Tuning a nanobody against a putative metal-dependent enzyme

Our target was a putative metal-dependent enzyme of the double-stranded beta helix superfamily, from the Rhizobium/Agrobacterium group.

Here is the target sequence: MLLSSSAYQDVKMNEVLGELANRSSFLVREYLRSTRETLELMLAKPELLKGIPLRSEPGTYSRNLLLGEGDMSVWAMTWASGAKTSIHDHHCSCCFGVLQGSLTEIRYHSLEGNKVVERERVARNAGFIDCLLPSGPNIHMMANESSEDVISIHIYGYDHMLHKTSVRQEYEVVAG

And here is the starting nanobody, numbered sequentially along its chain: EVQLVESGGGLVQAGGSLRLSCVASGITISDDNMAWYRQPPGNERDWVATIQGGSTNYADSVKGRFTVSRDNAKNTLYLQMNSLEPEDTATYYCWDNWYNIWGQGTLVTVSS

Here is the predicted structure of the unmutated complex.
């Protein structure tokens, strides 16, 4: 404890900000845990989607809003064979799970401007769940490289009435 | 009211070119995932091309002949169709994937 330094009462300020940091970190972790647990439940009980019409169009993916609640939106995505996203990153938290089929995730490393290079290509099979915050590197593209339809569930930390998508920026792969 | 309105269809000879337009009103289509589909007479709707932001993707049957583009100032999506073949005969539809809104379609007939 720093005593008698009235101009430097950093101990008190550090305690205030330290408490904020602890509470905020806890709340963020609890949010991510809740979204992950929800995805686990939905993947284990695909009948929860019974009776909900999911749009599907050949050659592309479609978004189906399941819930919009403040700064959170929940979507079911359908991916026809050959469907793919742009190469992009996110302005919000993103959790997703693969309900049916296999989705290819391609991860990228940024170069200058909007240019990227491919770093990793991995199959995300049914049952896969991942969550991320926007603060880390998260440039990727998702694609259905299989011949079968894919269904995935996405929970985003954005208000669908205020933002069209979770996409912050789109990228271009460099040749060679 | 939100609308997509296609135009530019018509009768054209094989080997010819057409440019289709899709004008959006009631929404701004900049950066949206949008696509062109076509429905040949008596057949199912086929995917033709997609644009999202600046990224484009094409069905194998149209690669190198068709180009999708967007003019943000005019709030309009285009499909430039070159080297047209009779098999390209179809009603062409514009789709905004984000809003799940379709246009009414414009008929393209390619005669041999």
């Amino acid at each position: 404890m720093l005593l008698s330094s009235s101009a430097y009462q950093d101990v008190k300020m550090n305690e205030v900000l330290g408490e904020l940091a602890n509470r905020s970190s806890f709340l963020v972790r609890e949010y991510l845990r809740s979204t992950r647990e929800t995805l686990e439940l939905m993947l284990a009980k695909p009948e929860l989607l019974k009776g909900i019409p999911l749009r599907s169009e050949p050659g592309t993916y479609s978004r189906n809003l399941l819930l919009g609640e403040g700064d959170m939106s929940v979507w079911a995505m359908t991916w026809a064979s050959g469907a793919k996203t742009s190469i992009h990153d996110h302005h919000c938290s993103c959790c997703f799970g693969v309900l049916q089929g296999s989705l290819t995730e391609i991860r990228y490393h940024s170069l200058e401007g909007n240019k990227v290079v491919e770093r990793e290509r991995v199959a995300r099979n049914a049952g896969f769940i991942d969550c991320l915050l926007p603060s880390g590197p998260n440039i990727h593209m998702m694609a259905n490289e299989s011949s079968e339809d894919v269904i995935s569930i996405h929970i985003y930390g954005y208000d669908h009435m205020l933002h069209k998508t979770s996409v912050r920026q789109e990228y271009e792969v460099v040749a060679g | 009211e939100v609308q997509l309105v296609e135009s530019g269809g018509g009768l054209v000879q094989a080997g010819g070119s057409l440019r289709l337009s899709c004008v959006a009103s009631g929404i701004t289509i900049s950066d949206d995932n949008m696509a062109w589909y076509r429905q040949p007479p008596g057949n199912e709707r086929d995917w033709v091309a997609t644009i999202q932001g600046g990224s484009t993707n094409y069905a194998d049957s149209v690669k190198g002949r068709f180009t999708v583009s967007r003019d943000n100032a005019k709030n309009t999506l285009y499909l430039q169709m070159n080297s047209l073949e009779p098999e390209d005969t179809a009603t062409y539809y514009c789709w905004d994937n984000w809003y799940n809104i379709w246009g009414q379609g414009t008929l393209v007939t390619v005669s041999s």

Every structure you will hear about was computed, and every verdict on binding came from assessing those predicted interfaces, with nothing measured at the bench.

Let's begin with T28S, in the nanobody's CDR1, which was predicted to be harmless, leaving binding about where it was. Thr28 made a hydrogen bond to the target's Lys164 through its backbone, and Ser28 did the same. Since that bond did not involve the side chain, the methyl group of threonine presumably had little to contribute. The starting design remained the parent sequence.

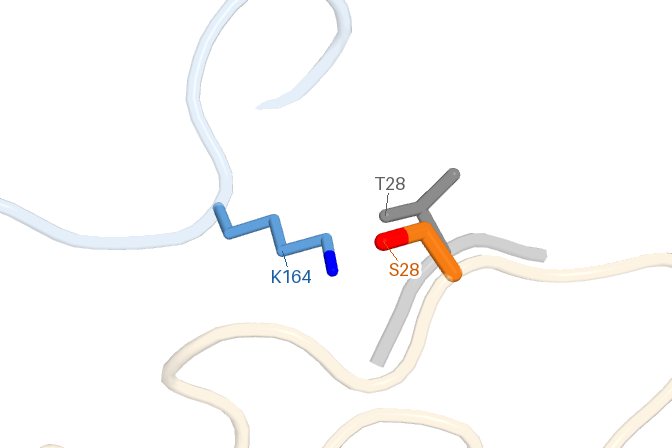
T28S beside the target's Lys164, with the old side chain in gray, the new one in orange and target residues in blue. The close-ups each come from a single predicted structure, whose polar contacts are dashed; the discussion ignores those that don't recur across predictions.

The next mutant carried N57W, in CDR2, and it was predicted to strengthen binding. The binder's Asn57 had rested against the target's Lys84 alone, whereas tryptophan lay along Lys84, Thr85 and Ser86. A broad, flat ring can cover both the hydrocarbon stem of a lysine and the residues beside it, and that wider coverage of the target loop probably explains the gain. Trp57 became part of the parent sequence.

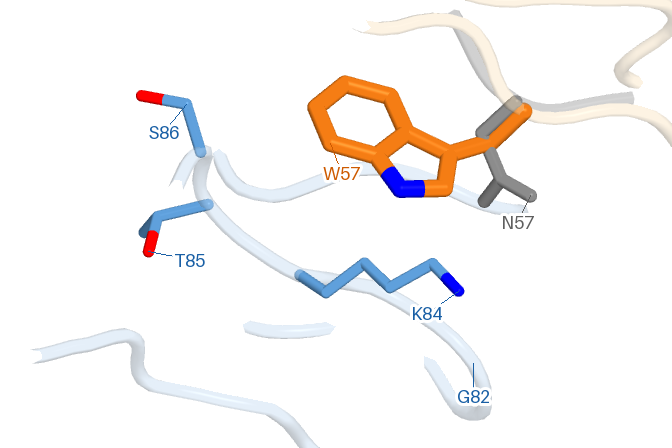
N57W with the target's Gly82, Lys84, Thr85 and Ser86.

Over in CDR3, N100E was predicted to be very harmful. In the parent sequence, Asn100 lay against the target's Arg55 and formed a hydrogen bond with it. You might expect a glutamate to pair nicely with an arginine, yet this mutant could not be placed on the target with any confidence. Perhaps the longer side chain did not fit where the amide had, but we had no reliable contacts to check that against. Asn100 stayed.

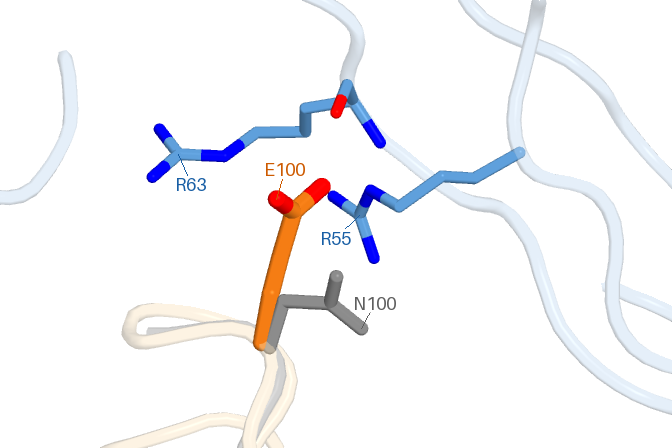
N100E laid onto the earlier design's pose, with the target's Arg55 and Arg63.

Back in CDR1, D32Y was predicted to weaken binding severely. The binder's Asp32 had formed a salt bridge with the target's Lys164, and with tyrosine there, no trustworthy arrangement of the complex emerged. Tyrosine is bulky and uncharged, so either the added size or the missing charge could have been responsible. The aspartate was kept.

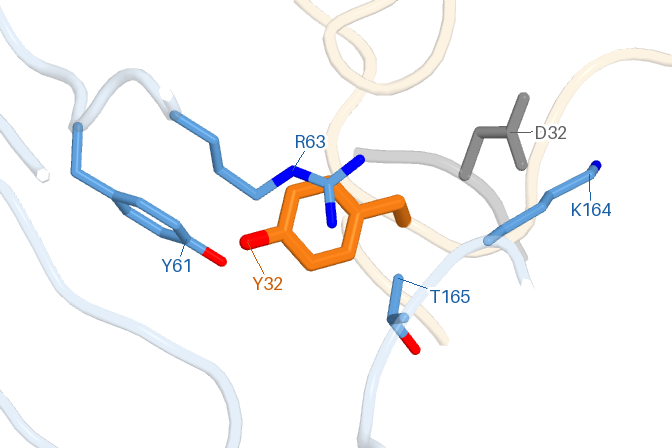
D32Y superimposed on the earlier design's pose, with the target's Tyr61, Arg63, Lys164 and Thr165.

Then came N100R, and the prediction was a large loss of binding. Where Asn100 had made its hydrogen bond to the target's Arg55, the arginine mutant gave no dependable binding geometry. Repulsion between arginines is a tempting explanation, but remember that glutamate had fared very badly here too. What the two replacements shared was a longer, charged side chain, which suggests that this spot suited a compact, neutral amide. The parent sequence was unchanged.

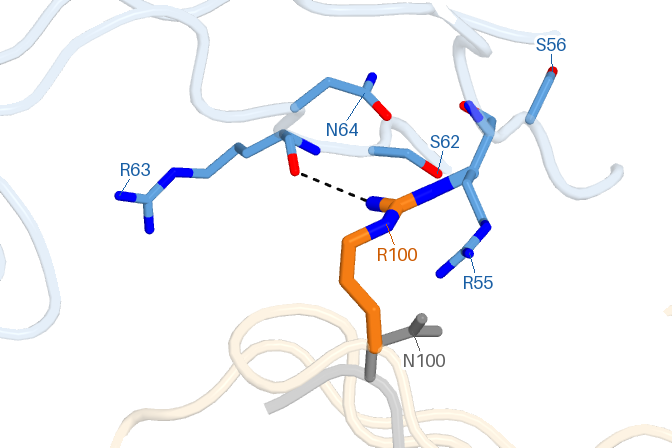
N100R with the target's Arg55, Ser56, Ser62, Arg63 and Asn64.

With D32L, the modelled effect was very harmful. Leucine branches much as aspartate does, but it is nonpolar and cannot form the salt bridge to the target's Lys164. How this mutant would sit on the target remained uncertain. Since leucine is much smaller than tyrosine, the result pointed toward the lost carboxylate as the common problem, and Asp32 stayed in place.

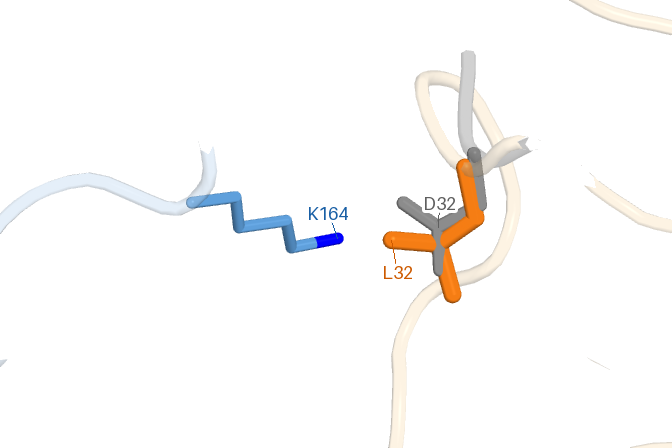
D32L placed on the earlier design's pose, next to the target's Lys164.

D32S was predicted to weaken binding, though less drastically than tyrosine or leucine had. Ser32 still reached the target's Lys164, with a hydrogen bond in place of the salt bridge. It seems that a small polar group could do part of the aspartate's job, while a negative charge did it better. This replacement was dropped as well.

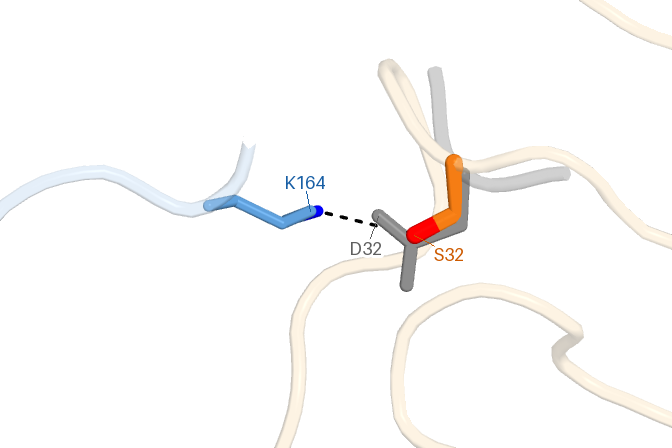
D32S and the target's Lys164.

Now consider Y99D, in CDR3, which was predicted to be helpful. The binder's Tyr99 had leaned against the target's Lys164. Asp99 kept that contact and added a salt bridge, so the lysine now had acidic partners from both CDR1 and CDR3. Next door, the binder's Trp98 gave up its packing against Tyr61 and Lys164 of the target and gained a hydrogen bond to Tyr61. The new charge pairing is the likeliest source of the improvement, although that rearrangement may have contributed. Asp99 joined Trp57 in the parent sequence.

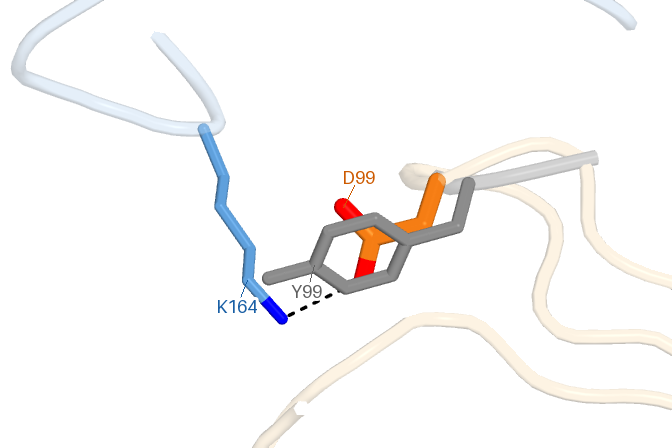
Y99D and the target's Lys164.

In CDR2, the prediction for Q52E was stronger binding. In the parent sequence, Gln52 touched the target's Ser86 and made hydrogen bonds to Ser86 and Glu170. Glu52 bonded to the target's Tyr61 and to both the side chain and backbone of Ser86, and it nestled against Thr85 and Ser86. A carboxylate is a good acceptor for hydroxyl groups and backbone amides. Notice that it also gave up the bond to Glu170 and put a negative charge near that acid, a cost that the new contacts apparently outweighed. Glu52 was carried forward.

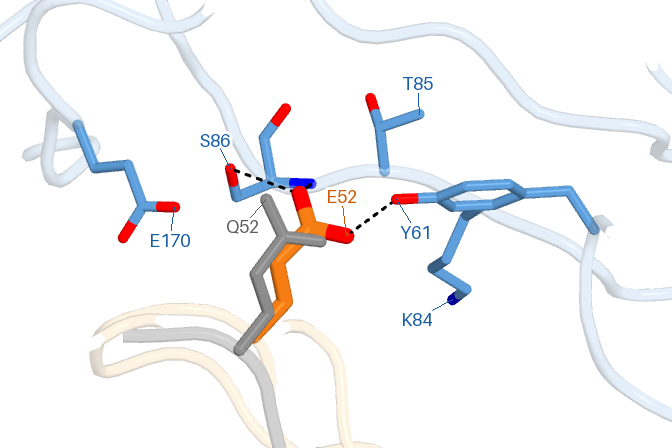
Q52E with the target's Tyr61, Lys84, Thr85, Ser86 and Glu170.

A little further along CDR2, G54K was predicted to be harmless, with no real gain either. Gly54 had only grazed the target's Glu170. Lys54 formed a hydrogen bond with it, but through the backbone, and no salt bridge appeared. The positive charge seems to have gone unused, so the parent sequence kept its glycine.

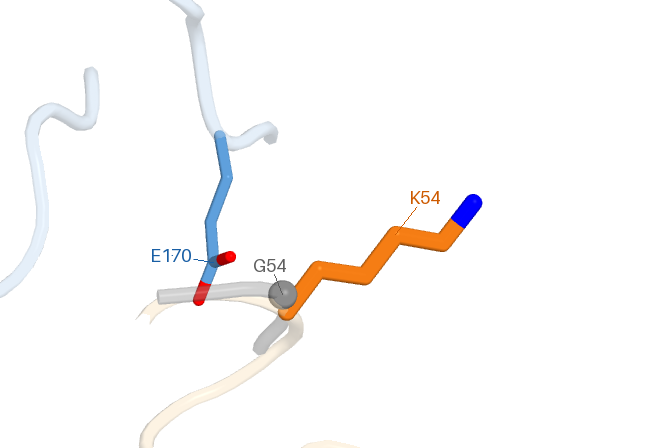
G54K near the target's Glu170.

At the neighboring position, S55D was predicted to weaken binding sharply. The binder's Ser55 had made only a glancing contact with the target's Ser86, while Asp55 formed a hydrogen bond to the backbone of the target's Ile87. The binder's Glu52 also gained packing against Tyr61, and its Trp57 bonded to the backbone of Gly59. But look at what went missing. The binder's Asn33 lost contact with Tyr61, and in its framework, Tyr37 lost its packing against Pro58 and Arg45 lost its salt bridge to the target's Glu57. My reading is that the nanobody shifted, gaining contacts around CDR2 at the expense of more valuable ones elsewhere. Ser55 was retained.

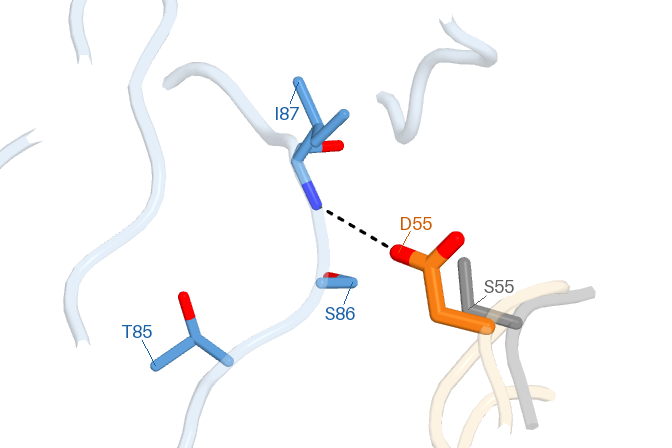
S55D with the target's Thr85, Ser86 and Ile87.

N33M, in CDR1, came out as harmful in the prediction. Both asparagine and methionine sat against the target's Tyr61, so little seemed to change locally. However, the binder's Glu52 lost its hydrogen bond to Tyr61 and its contact with Thr85. The longer methionine may have disturbed the way that glutamate met the target, and Asn33 stayed.

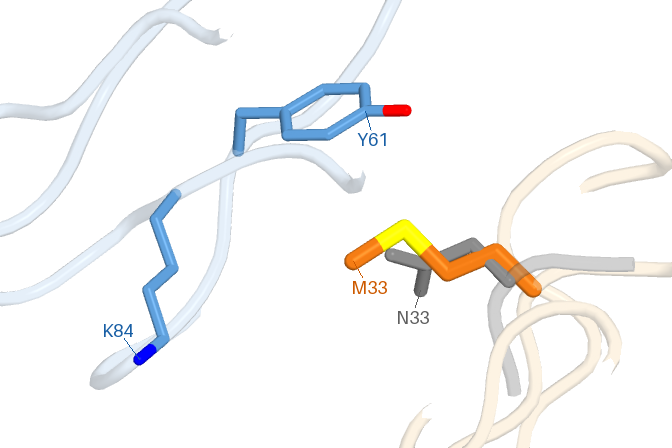
N33M with the target's Tyr61 and Lys84.

For D32W, binding was predicted to be much weaker. Trp32 still lay against the target's Lys164, as Asp32 had, but the salt bridge was gone. So were the backbone hydrogen bond from the binder's Thr28 to Lys164 and the contact between its Asn33 and the target's Tyr61. Together with tyrosine, leucine and serine, this suggested that touching the lysine was not enough, and that the aspartate's charge helped hold CDR1 in place. The parent sequence kept Asp32.

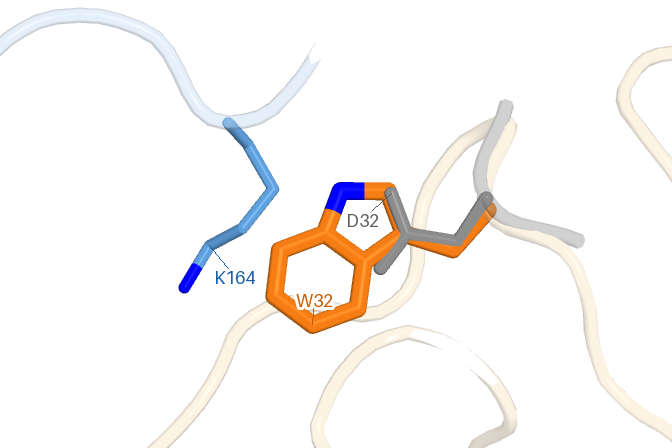
D32W against the target's Lys164.

The replacement N100A was predicted to be harmful, though more moderately than glutamate or arginine at that position. Alanine could not make Asn100's hydrogen bond to the target's Arg55 and hardly reached that residue. The binder's Trp95 also lost its packing against the target's Glu57 and Thr60. So being small and neutral was not sufficient. The asparagine, which was retained, seemed to offer the right reach together with the right polar group.

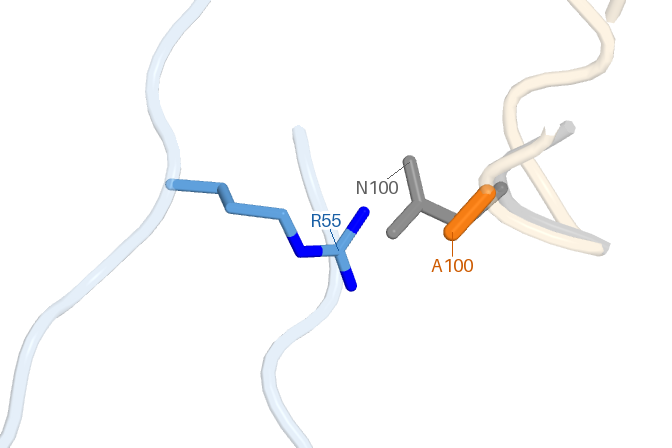
N100A and the target's Arg55.

T50H, in CDR2, was predicted to weaken binding greatly. Thr50 had scarcely met the target's Thr60, whereas His50 pressed against it and formed a hydrogen bond, and the binder's Asn33 gained a hydrogen bond to the target's Tyr61. The contacts do not explain this outcome, which is a useful reminder that adding interactions need not improve a design. Thr50 stayed.

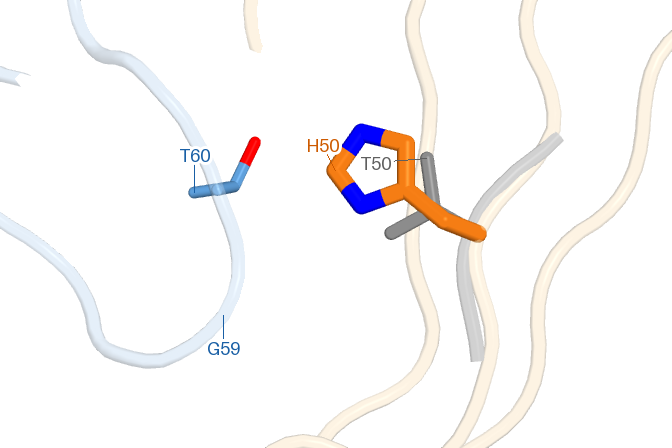
T50H with the target's Gly59 and Thr60.

That brings us to the best design, which combined N57W, Y99D and Q52E. It had a confidently modelled interface and was predicted to bind far better than the starting nanobody.

Here is its sequence: EVQLVESGGGLVQAGGSLRLSCVASGITISDDNMAWYRQPPGNERDWVATIEGGSTWYADSVKGRFTVSRDNAKNTLYLQMNSLEPEDTATYYCWDNWDNIWGQGTLVTVSS

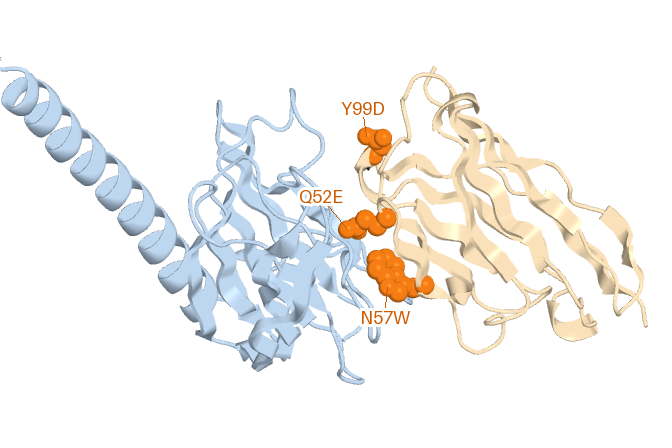
The whole final complex, with the target in pale blue, the binder in pale orange and the side chains that differ from the start as orange spheres.

So what did this target want from a binder? The predictions favored short acidic side chains at binder positions 32 and 99, both paired with the target's Lys164. Along the target loop from Lys84 to Ser86, they favored a broad aromatic ring at binder position 57 and a glutamate at 52, accepting hydrogen bonds from Ser86 and the nearby Tyr61. They also favored asparagine at binder position 100, facing Arg55, and at 33, beside Tyr61.

The rest of the modelled interface rested on residues that were never replaced, so their ideal side chains remain untested. The binder's Tyr37, Arg45, Trp47, Trp95 and Trp102 covered the target stretch from Glu57 to Thr60, while its Asn97 bonded to the backbone of Tyr61 and its Trp98 engaged Tyr61, Arg63 and Thr165.

Serine at binder position 28 and lysine at 54 made little difference. What the predictions favored avoiding was removing the charge at 32, placing a long charged side chain or an alanine at 100, and introducing methionine at 33, histidine at 50 or aspartate at 55. Above all, they favored new contacts that left the charge pairings with the target's Lys164 and Glu57 intact.